# Fitting a minibinder to a helical surface

How can a small protein cover exposed leucines and isoleucines while accommodating the polar and charged side chains beside them? That is the problem posed by this helical site on a Cyclin-D1-binding protein 1-like C-terminal domain-containing protein from Pentapetalae.

Target: MKVAQSAIGVVSETVVVIKELTRAITGLLKQEKPEDSSNFVDTLEKLLKLCQEIGVQIDELGACLYPPQEFPAMKAALEKICSAIVRVQTEIESLTSSSEAVFQACNDLESSLKQMEATLGCCSAGDIEFIMQNVALSC

Starting minibinder, 66 residues: MSKSKKFKKVAKRLMRQMAELLLEEAEDEDKKGKFQFAMEALKKAEDGDGDDEFGLALGLLGLLLL

Predicted structure:
């Protein structure tokens, strides 16, 4: 079942992104003098909302794997995960310059998203790439 | 110090949300138990002024991610 295998890959790479994000944020919070600016609080608030959205879409993706499979709903979940990950990269970059592991995990997830998109076969090639370009430009 | 209190509340909620996602995908029962403990400590810290519980949860999450 290729769709289920691709979805497992997306979930696995998403977990890696969350793991690296947790590591980065934990490191920032352990510093005795984190930035006390309103931008730092606002960025953490944005990251919270993004993590909540990712959780919702991972749950939706998992639910869509059971028959009858709903390919449009799976595609929608992939697009929302993709959009959220692009924004996570933007937000973590604004907090710290040392977030290479988060960026690498996001890149690996983007590759898994492209592979699942191709496996679904019901969408035009490059929809994920289009989202990545357009979300980044609007930032 | 309303910004300091908002910062702590947002940080606790973010850490709990991330821990919850990691708990759902934990690979074994030992890791699940440790993530569950960290998540419960974060929930208690969110409900009150549990700075000690927050510090414990941060330390535990740091170790789990090694």
């Amino acid at each position: 079942m290729k769709v289920a295998q691709s979805a497992i890959g997306v979930v696995s790479e998403t977990v890696v992104v969350i793991k690296e994000l947790t590591r980065a944020i934990t490191g920032l919070l352990k510093q005795e003098k984190p930035e006390d600016s309103s931008n730092f609080v606002d960025t953490l608030e944005k990251l919270l909302k993004l993590c909540q959205e990712i959780g919702v879409q991972i749950d939706e993706l998992g639910a869509c794997l059971y028959p009858p499979q709903e390919f449009p709903a799976m595609k929608a979940a992939l697009e929302k995960i993709c959009s959220a990950i692009v924004r996570v990269q933007t937000e973590i970059e604004s907090l710290t310059s040392s977030s290479e592991a988060v960026f690498q995990a996001c890149n690996d997830l983007e590759s898994s998203l492209k592979q699942m998109e191709a496996t679904l076969g019901c969408c035009s090639a490059g929809d994920i790439e289009f989202i990545m370009q357009n979300v980044a430009l609007s930032c | 110090m309303s910004k300091s209190k908002k910062f702590k509340k947002v940080a606790k909620r973010l850490m709990r949300q991330m821990a919850e996602l990691l708990l759902e995908e934990a690979e074994d029962e030992d890791k699940k138990g440790k993530f569950q403990f960290a998540m419960e400590a974060l929930k208690k810290a969110e409900d009150g002024d549990g700075d000690d519980e927050f510090g414990l949860a941060l330390g535990l999450l740091g170790l789990l991610l090694l």

Every structure and outcome here reflects a model's prediction of the interface, not a laboratory measurement. Each mutant is compared with the template, meaning the best design so far. Residues belong to the binder unless identified as the target's.

## Helix 3 and its neighbours

Problem: What follows from leucine in place of Ala41 in helix 2 and glutamine in place of Gly62 in helix 3?

Solution: The mutant is more likely to bind, by the model, and becomes the template. Gly62 has no lasting contact, whereas glutamine reaches target Thr26 and hydrogen-bonds to target Lys30. Phe54 also gains contact with target Leu29. Position 41 stays off the interface, so glutamine offers the simpler explanation, though neither edit is tested alone.

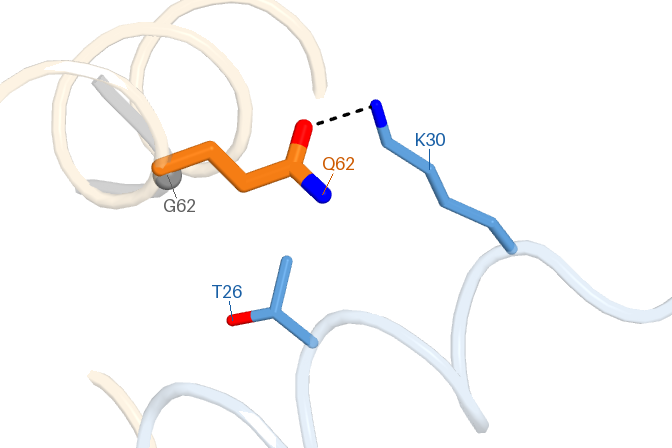
Glutamine in place of Gly62 near target Thr26 and Lys30, with old residues gray, new ones orange and target residues blue. Each close-up shows one of several predicted models, with close polar atoms joined by dashes; the text counts only contacts that most of the models share.

Problem: How about leucine in place of Met18 in helix 1, with alanine in place of Glu53 in helix 3?

Solution: Predicted binding is about the same, and the template stays. Leucine keeps methionine's contacts with target Ile18 and Thr22 but loses target Leu21, Ile25 and Cys51. Binder Leu22 picks up target Thr22, perhaps compensating. Neither residue at 53 engages the target steadily.

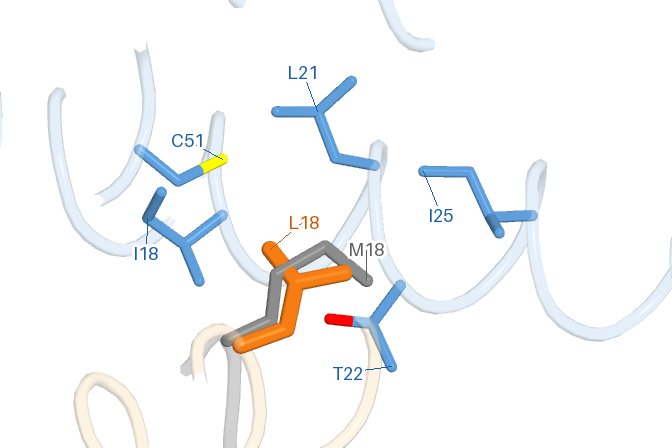
Leucine in place of Met18, among target Ile18, Leu21, Thr22, Ile25 and Cys51.

## Along helix 1

Problem: What do serine in place of Lys3 and lysine in place of Arg13 do?

Solution: The model sees little difference, so neither is kept. Ser3 grazes target Asp36 and Val41, where Lys3 has no regular partner. Lys13 lies against target Leu48 as arginine does, suggesting that either long side chain serves.

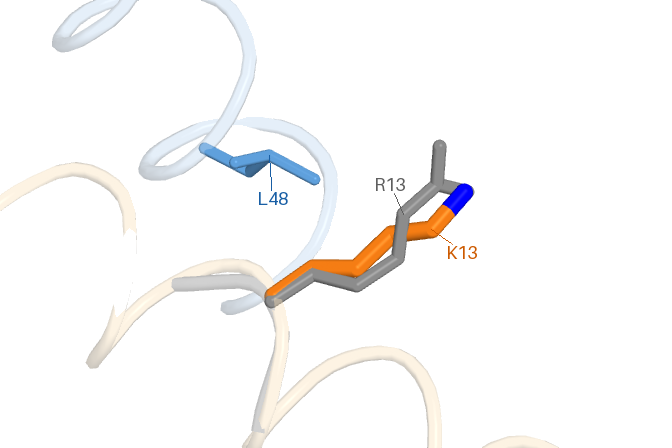
Lysine in place of Arg13, beside target Leu48.

Problem: What happens with glutamate in place of Lys3 and methionine in place of Val10?

Solution: These edits are expected to hurt greatly, and the model cannot place the binder reliably. In the template, Val10 rests against target Leu44 and Glu45, while Lys3 is unengaged. Methionine may be too long for that space, although the charge reversal could also matter.

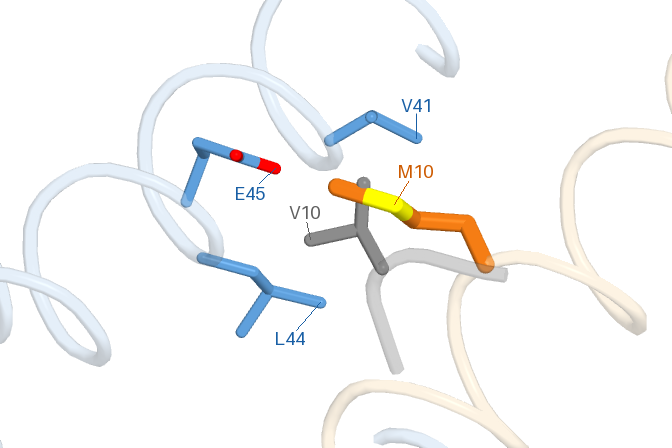
Methionine in place of Val10, near target Val41, Leu44 and Glu45.

Problem: How does the binder fare with isoleucine in place of both Leu14 and helix 3's Leu58?

Solution: It is far less likely to bind, by the model, and finds no dependable position. Leu14 normally nestles among target Ile25, Leu44, Leu47 and Leu48, while Leu58 covers target Thr26 and Leu29. Isoleucine is similarly oily but branches nearer the backbone, so the pocket around position 14 may be selecting for shape.

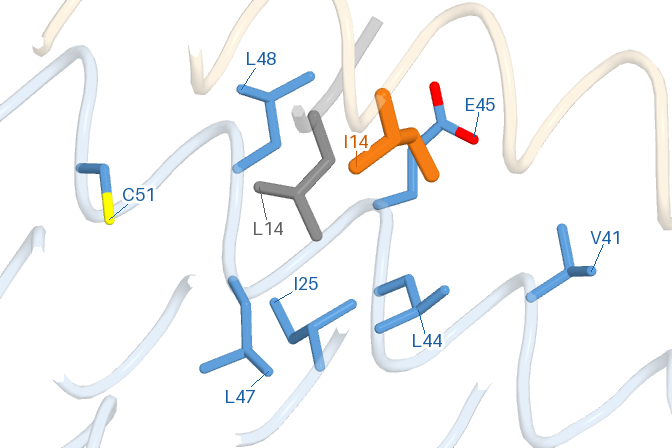
Isoleucine in place of Leu14, among target Ile25, Leu44, Leu47 and Leu48.

Problem: What comes of histidine in place of Lys6 and arginine in place of Val10?

Solution: Predicted binding falls sharply, leaving the arrangement uncertain. Lys6 lies on target Val41 and forms a salt bridge with target Glu45, which a shorter, mostly neutral histidine would struggle to keep. Arginine may crowd valine's spot by target Leu44. Either edit could be responsible.

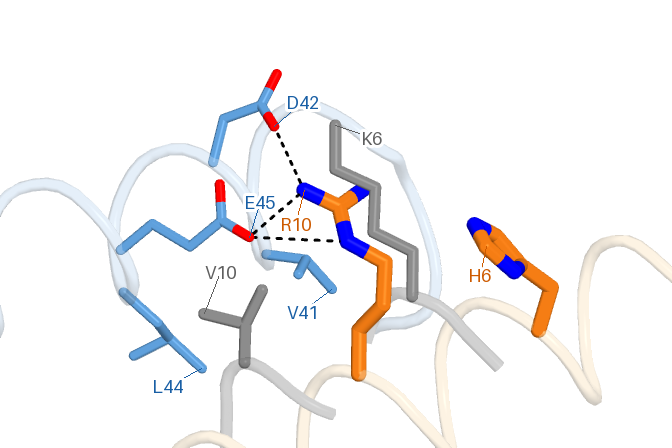
Histidine in place of Lys6 and arginine in place of Val10, near target Val41, Leu44 and Glu45.

Problem: What about tyrosine in place of Met18 and phenylalanine in place of Leu21?

Solution: The pair is expected to hurt badly, and no trustworthy complex emerges. Both original side chains touch target Ile18 and Cys51. Two rigid rings, a helical turn apart, may be more than this shared patch can hold.

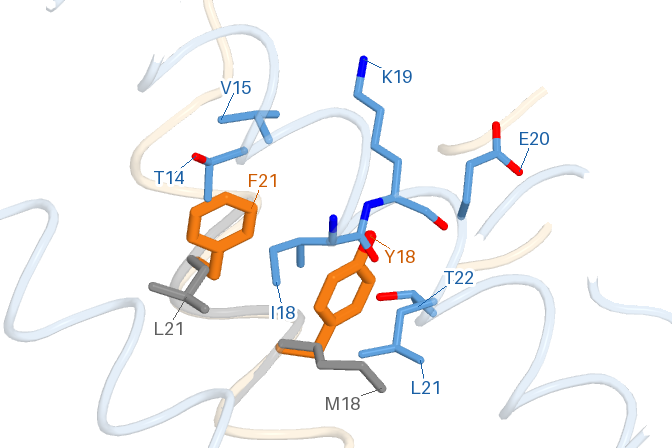
Tyrosine in place of Met18 and phenylalanine in place of Leu21, overlaid on the template's pose near target Ile18 and Thr22.

Problem: What results from phenylalanine in place of both Leu14 and the terminal Leu66?

Solution: By the model, binding becomes much less likely, with no clear docking position. Leu66 only brushes target Arg23, whereas Leu14 fills a hydrophobic pocket. Crowding at position 14 is therefore the likelier cause, though unproven.

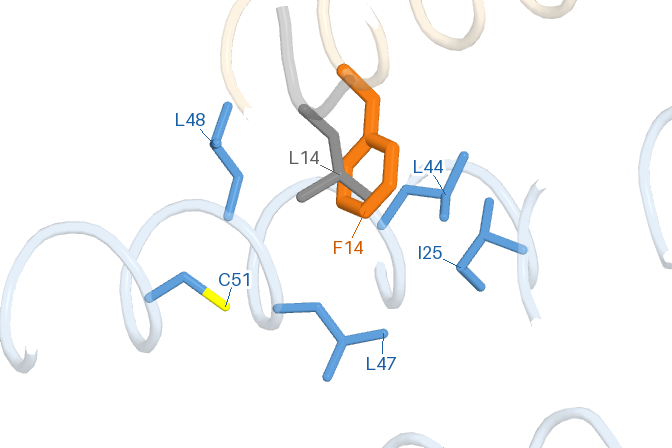
Phenylalanine in place of Leu14, among target Ile25, Leu44, Leu47 and Leu48.

Problem: How do valine in place of Ala11 and glutamine in place of Met18 perform?

Solution: They are expected to hurt severely, and the binder's placement becomes doubtful. Ala11 sits against target Leu29, possibly with little room to grow. Glutamine approaches methionine in length, but its amide may be costly to bury beside target Ile18, Leu21 and Ile25.

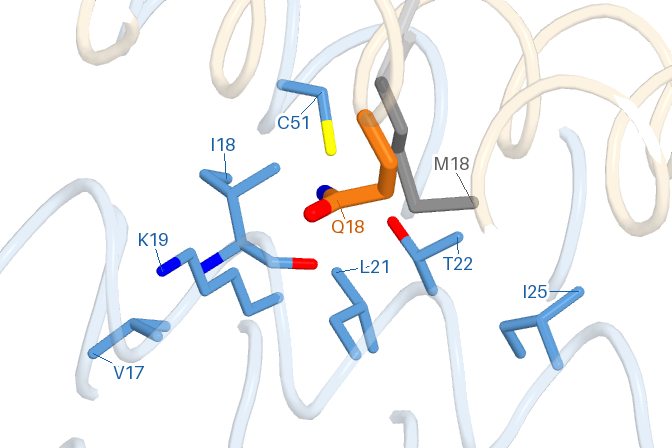
Glutamine in place of Met18, overlaid on the template's pose near target Ile18, Leu21 and Ile25.

## Where helices 1 and 3 meet the target

Problem: What is the effect of lysine in place of Leu21 and phenylalanine in place of Gln62?

Solution: This mutant is far less likely to bind, by the model, which settles on no firm arrangement. Lysine brings charge to leucine's contact with target Ile18 and Cys51, and phenylalanine cannot make glutamine's hydrogen bond to target Lys30. Both mismatches may contribute.

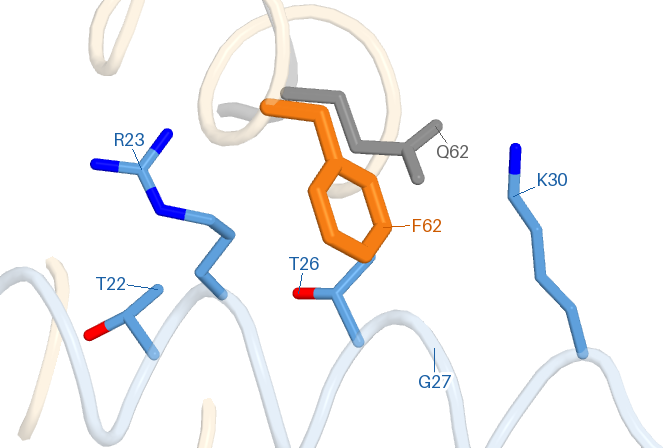
Phenylalanine in place of Gln62, overlaid on the template's pose near target Thr26 and Lys30.

Problem: Where do tyrosine in place of Leu14 and glutamine in place of Glu25 lead?

Solution: Predicted binding drops steeply, and the new contacts cannot be read reliably. Tyrosine would push a ring and a hydroxyl into leucine's oily pocket, fitting the idea that shape matters there. Neutralizing Glu25, which touches target Val15, may also play a part.

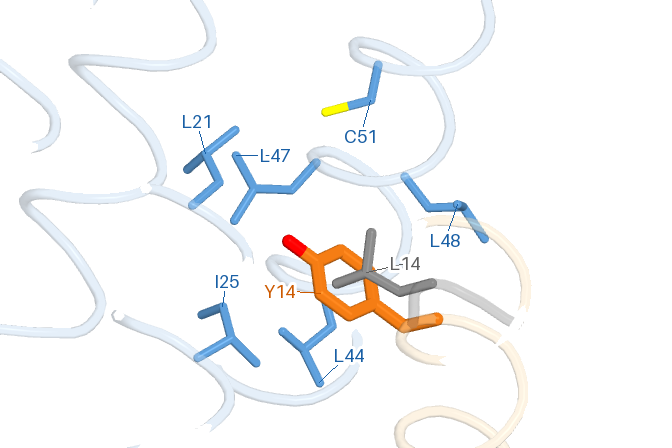
Tyrosine in place of Leu14, among target Ile25, Leu44, Leu47 and Leu48.

Problem: What changes with tyrosine in place of Met15 and glutamate in place of Leu22?

Solution: The model expects them to hurt greatly and offers no convincing fit. Met15 covers target Ile25 and Leu29, and Leu22 meets target Ile18 and Lys19. Glutamate might pair with that lysine, but lost hydrophobic cover or tyrosine's bulk could outweigh any gain.

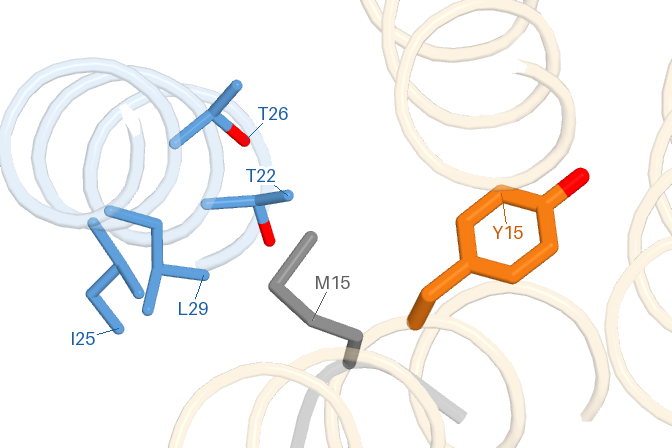
Tyrosine in place of Met15, near target Ile25, Thr26 and Leu29.

Problem: At the binder's C-terminus, what do arginine in place of Leu65 and isoleucine in place of Leu66 do?

Solution: Binding is much less likely, by the model, and the orientation is unresolved. Leu65 lies across target Lys19, Thr22 and Arg23, with a backbone hydrogen bond to that arginine, which Leu66 only skims. A new positive charge here is plausibly repelled.

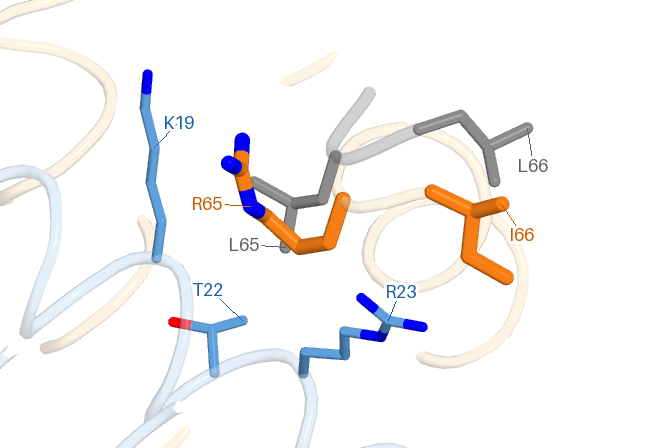
Arginine in place of Leu65 and isoleucine in place of Leu66, near target Lys19, Thr22 and Arg23.

Problem: What happens when leucine in place of Met18 accompanies isoleucine in place of Leu58?

Solution: Together they are expected to help, and both enter the template. Leu18 again narrows its contacts to target Ile18 and Thr22, and binder Leu22 gains that threonine. Ile58 keeps target Thr26 and trades target Leu29 for Lys30. The contacts do not clearly explain the gain, but it suggests that position 14 caused the double-isoleucine mutant's setback.

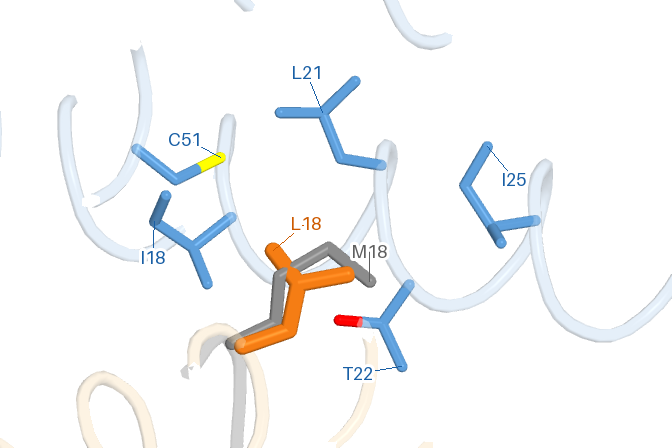
Leucine in place of Met18, near target Ile18, Leu21 and Thr22.

## Around the rim

Problem: How does lysine in place of Glu24, late in helix 1, combine with alanine in place of Leu65?

Solution: The mutant is less likely to bind, by the model, and is set aside. Lys24 turns a like-charge encounter with target Asp59 into a salt bridge. However, Ala65 loses target Lys19 and the backbone hydrogen bond to target Arg23, Leu61 leaves target Thr22, and Lys31 approaches the similarly charged target Lys19. These costs apparently outweigh the bridge.

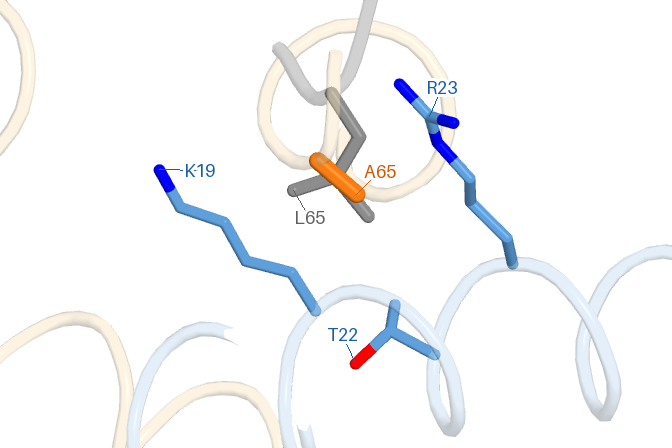
Alanine in place of Leu65, near target Lys19, Thr22 and Arg23.

Problem: What about leucine in place of Met15, with lysine in place of Glu24?

Solution: This pairing is expected to help and becomes the template. The salt bridge to target Asp59 forms again, now with Leu65 intact. Leu15 retains methionine's contacts with target Ile25, Thr26 and Leu29. Nearby, Leu18 gains target Leu21, Ile58 gains target Leu29 and Leu61 gains target Thr26, while Leu22 loses target Thr22. Charge matching and repacking may both contribute.

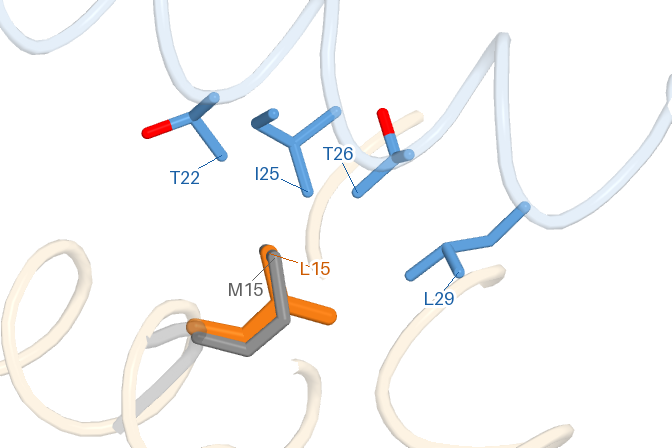
Leucine in place of Met15, near target Ile25, Thr26 and Leu29.

Problem: What follows from serine in place of Met1, tyrosine in place of Phe35 in helix 2, and methionine in place of Gly55 in helix 3?

Solution: By the model, binding is more likely, and all three edits are kept. Positions 1 and 35 have no persistent target contact before or after, and Met55 adds only a glancing touch on target Lys30. Replacing glycine may steady helix 3, but the contacts leave the gain unexplained.

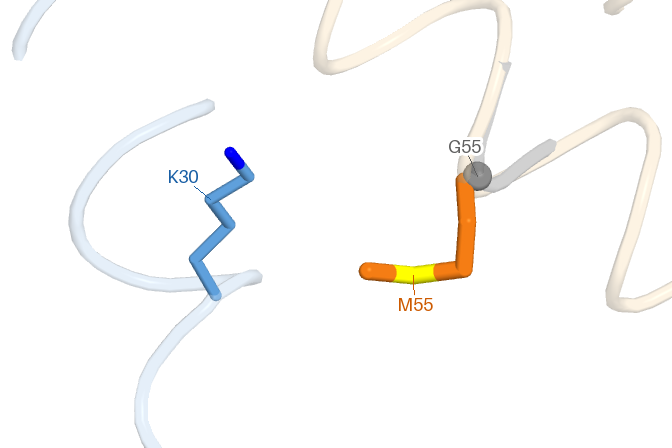
Methionine in place of Gly55, beside target Lys30.

## The whole interface

This mutant is the best overall. By the model, it is far more likely to bind than the starting design, and its interface is confidently predicted. It carries forward Ser1, Leu15, Leu18, Lys24, Tyr35, Leu41, Met55, Ile58 and Gln62.

Final design: SSKSKKFKKVAKRLLRQLAELLLKEAEDEDKKGKYQFAMELLKKAEDGDGDDEFMLAIGLLQLLLL

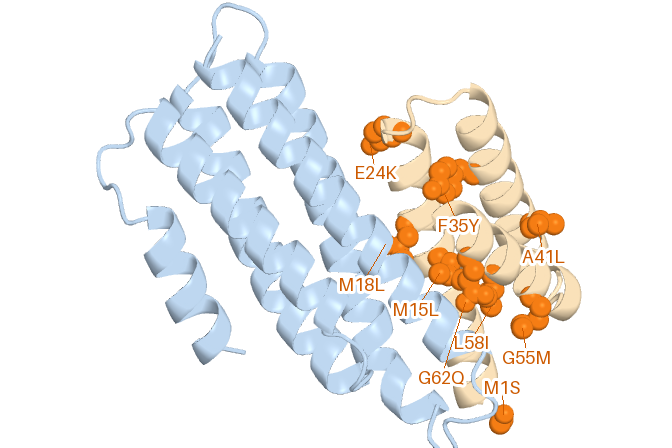
The final complex, with the target pale blue, the binder pale orange and side chains that differ from the start as orange spheres.

Because the edits come in groups, the preferences of single positions are inferences. The predictions favor a hydrophobic face on helix 1: Phe7, compact Val10 and Ala11, and leucines at 14, 15, 18, 21 and 22. Leu14, beside target Ile25, Leu47 and Leu48, appears especially particular about shape.

On helix 3, they favor hydrophobic support from Phe54, Ile58, Leu61 and Leu65. At the rim, they favor matched polar partners, with Gln62 hydrogen-bonding to target Lys30 and Lys24 facing target Asp59.

They disfavor designs that add aromatic rings or polar groups to helix 1's leucine-rich face, lengthen position 10, put isoleucine at 14, or make position 65 small or positively charged.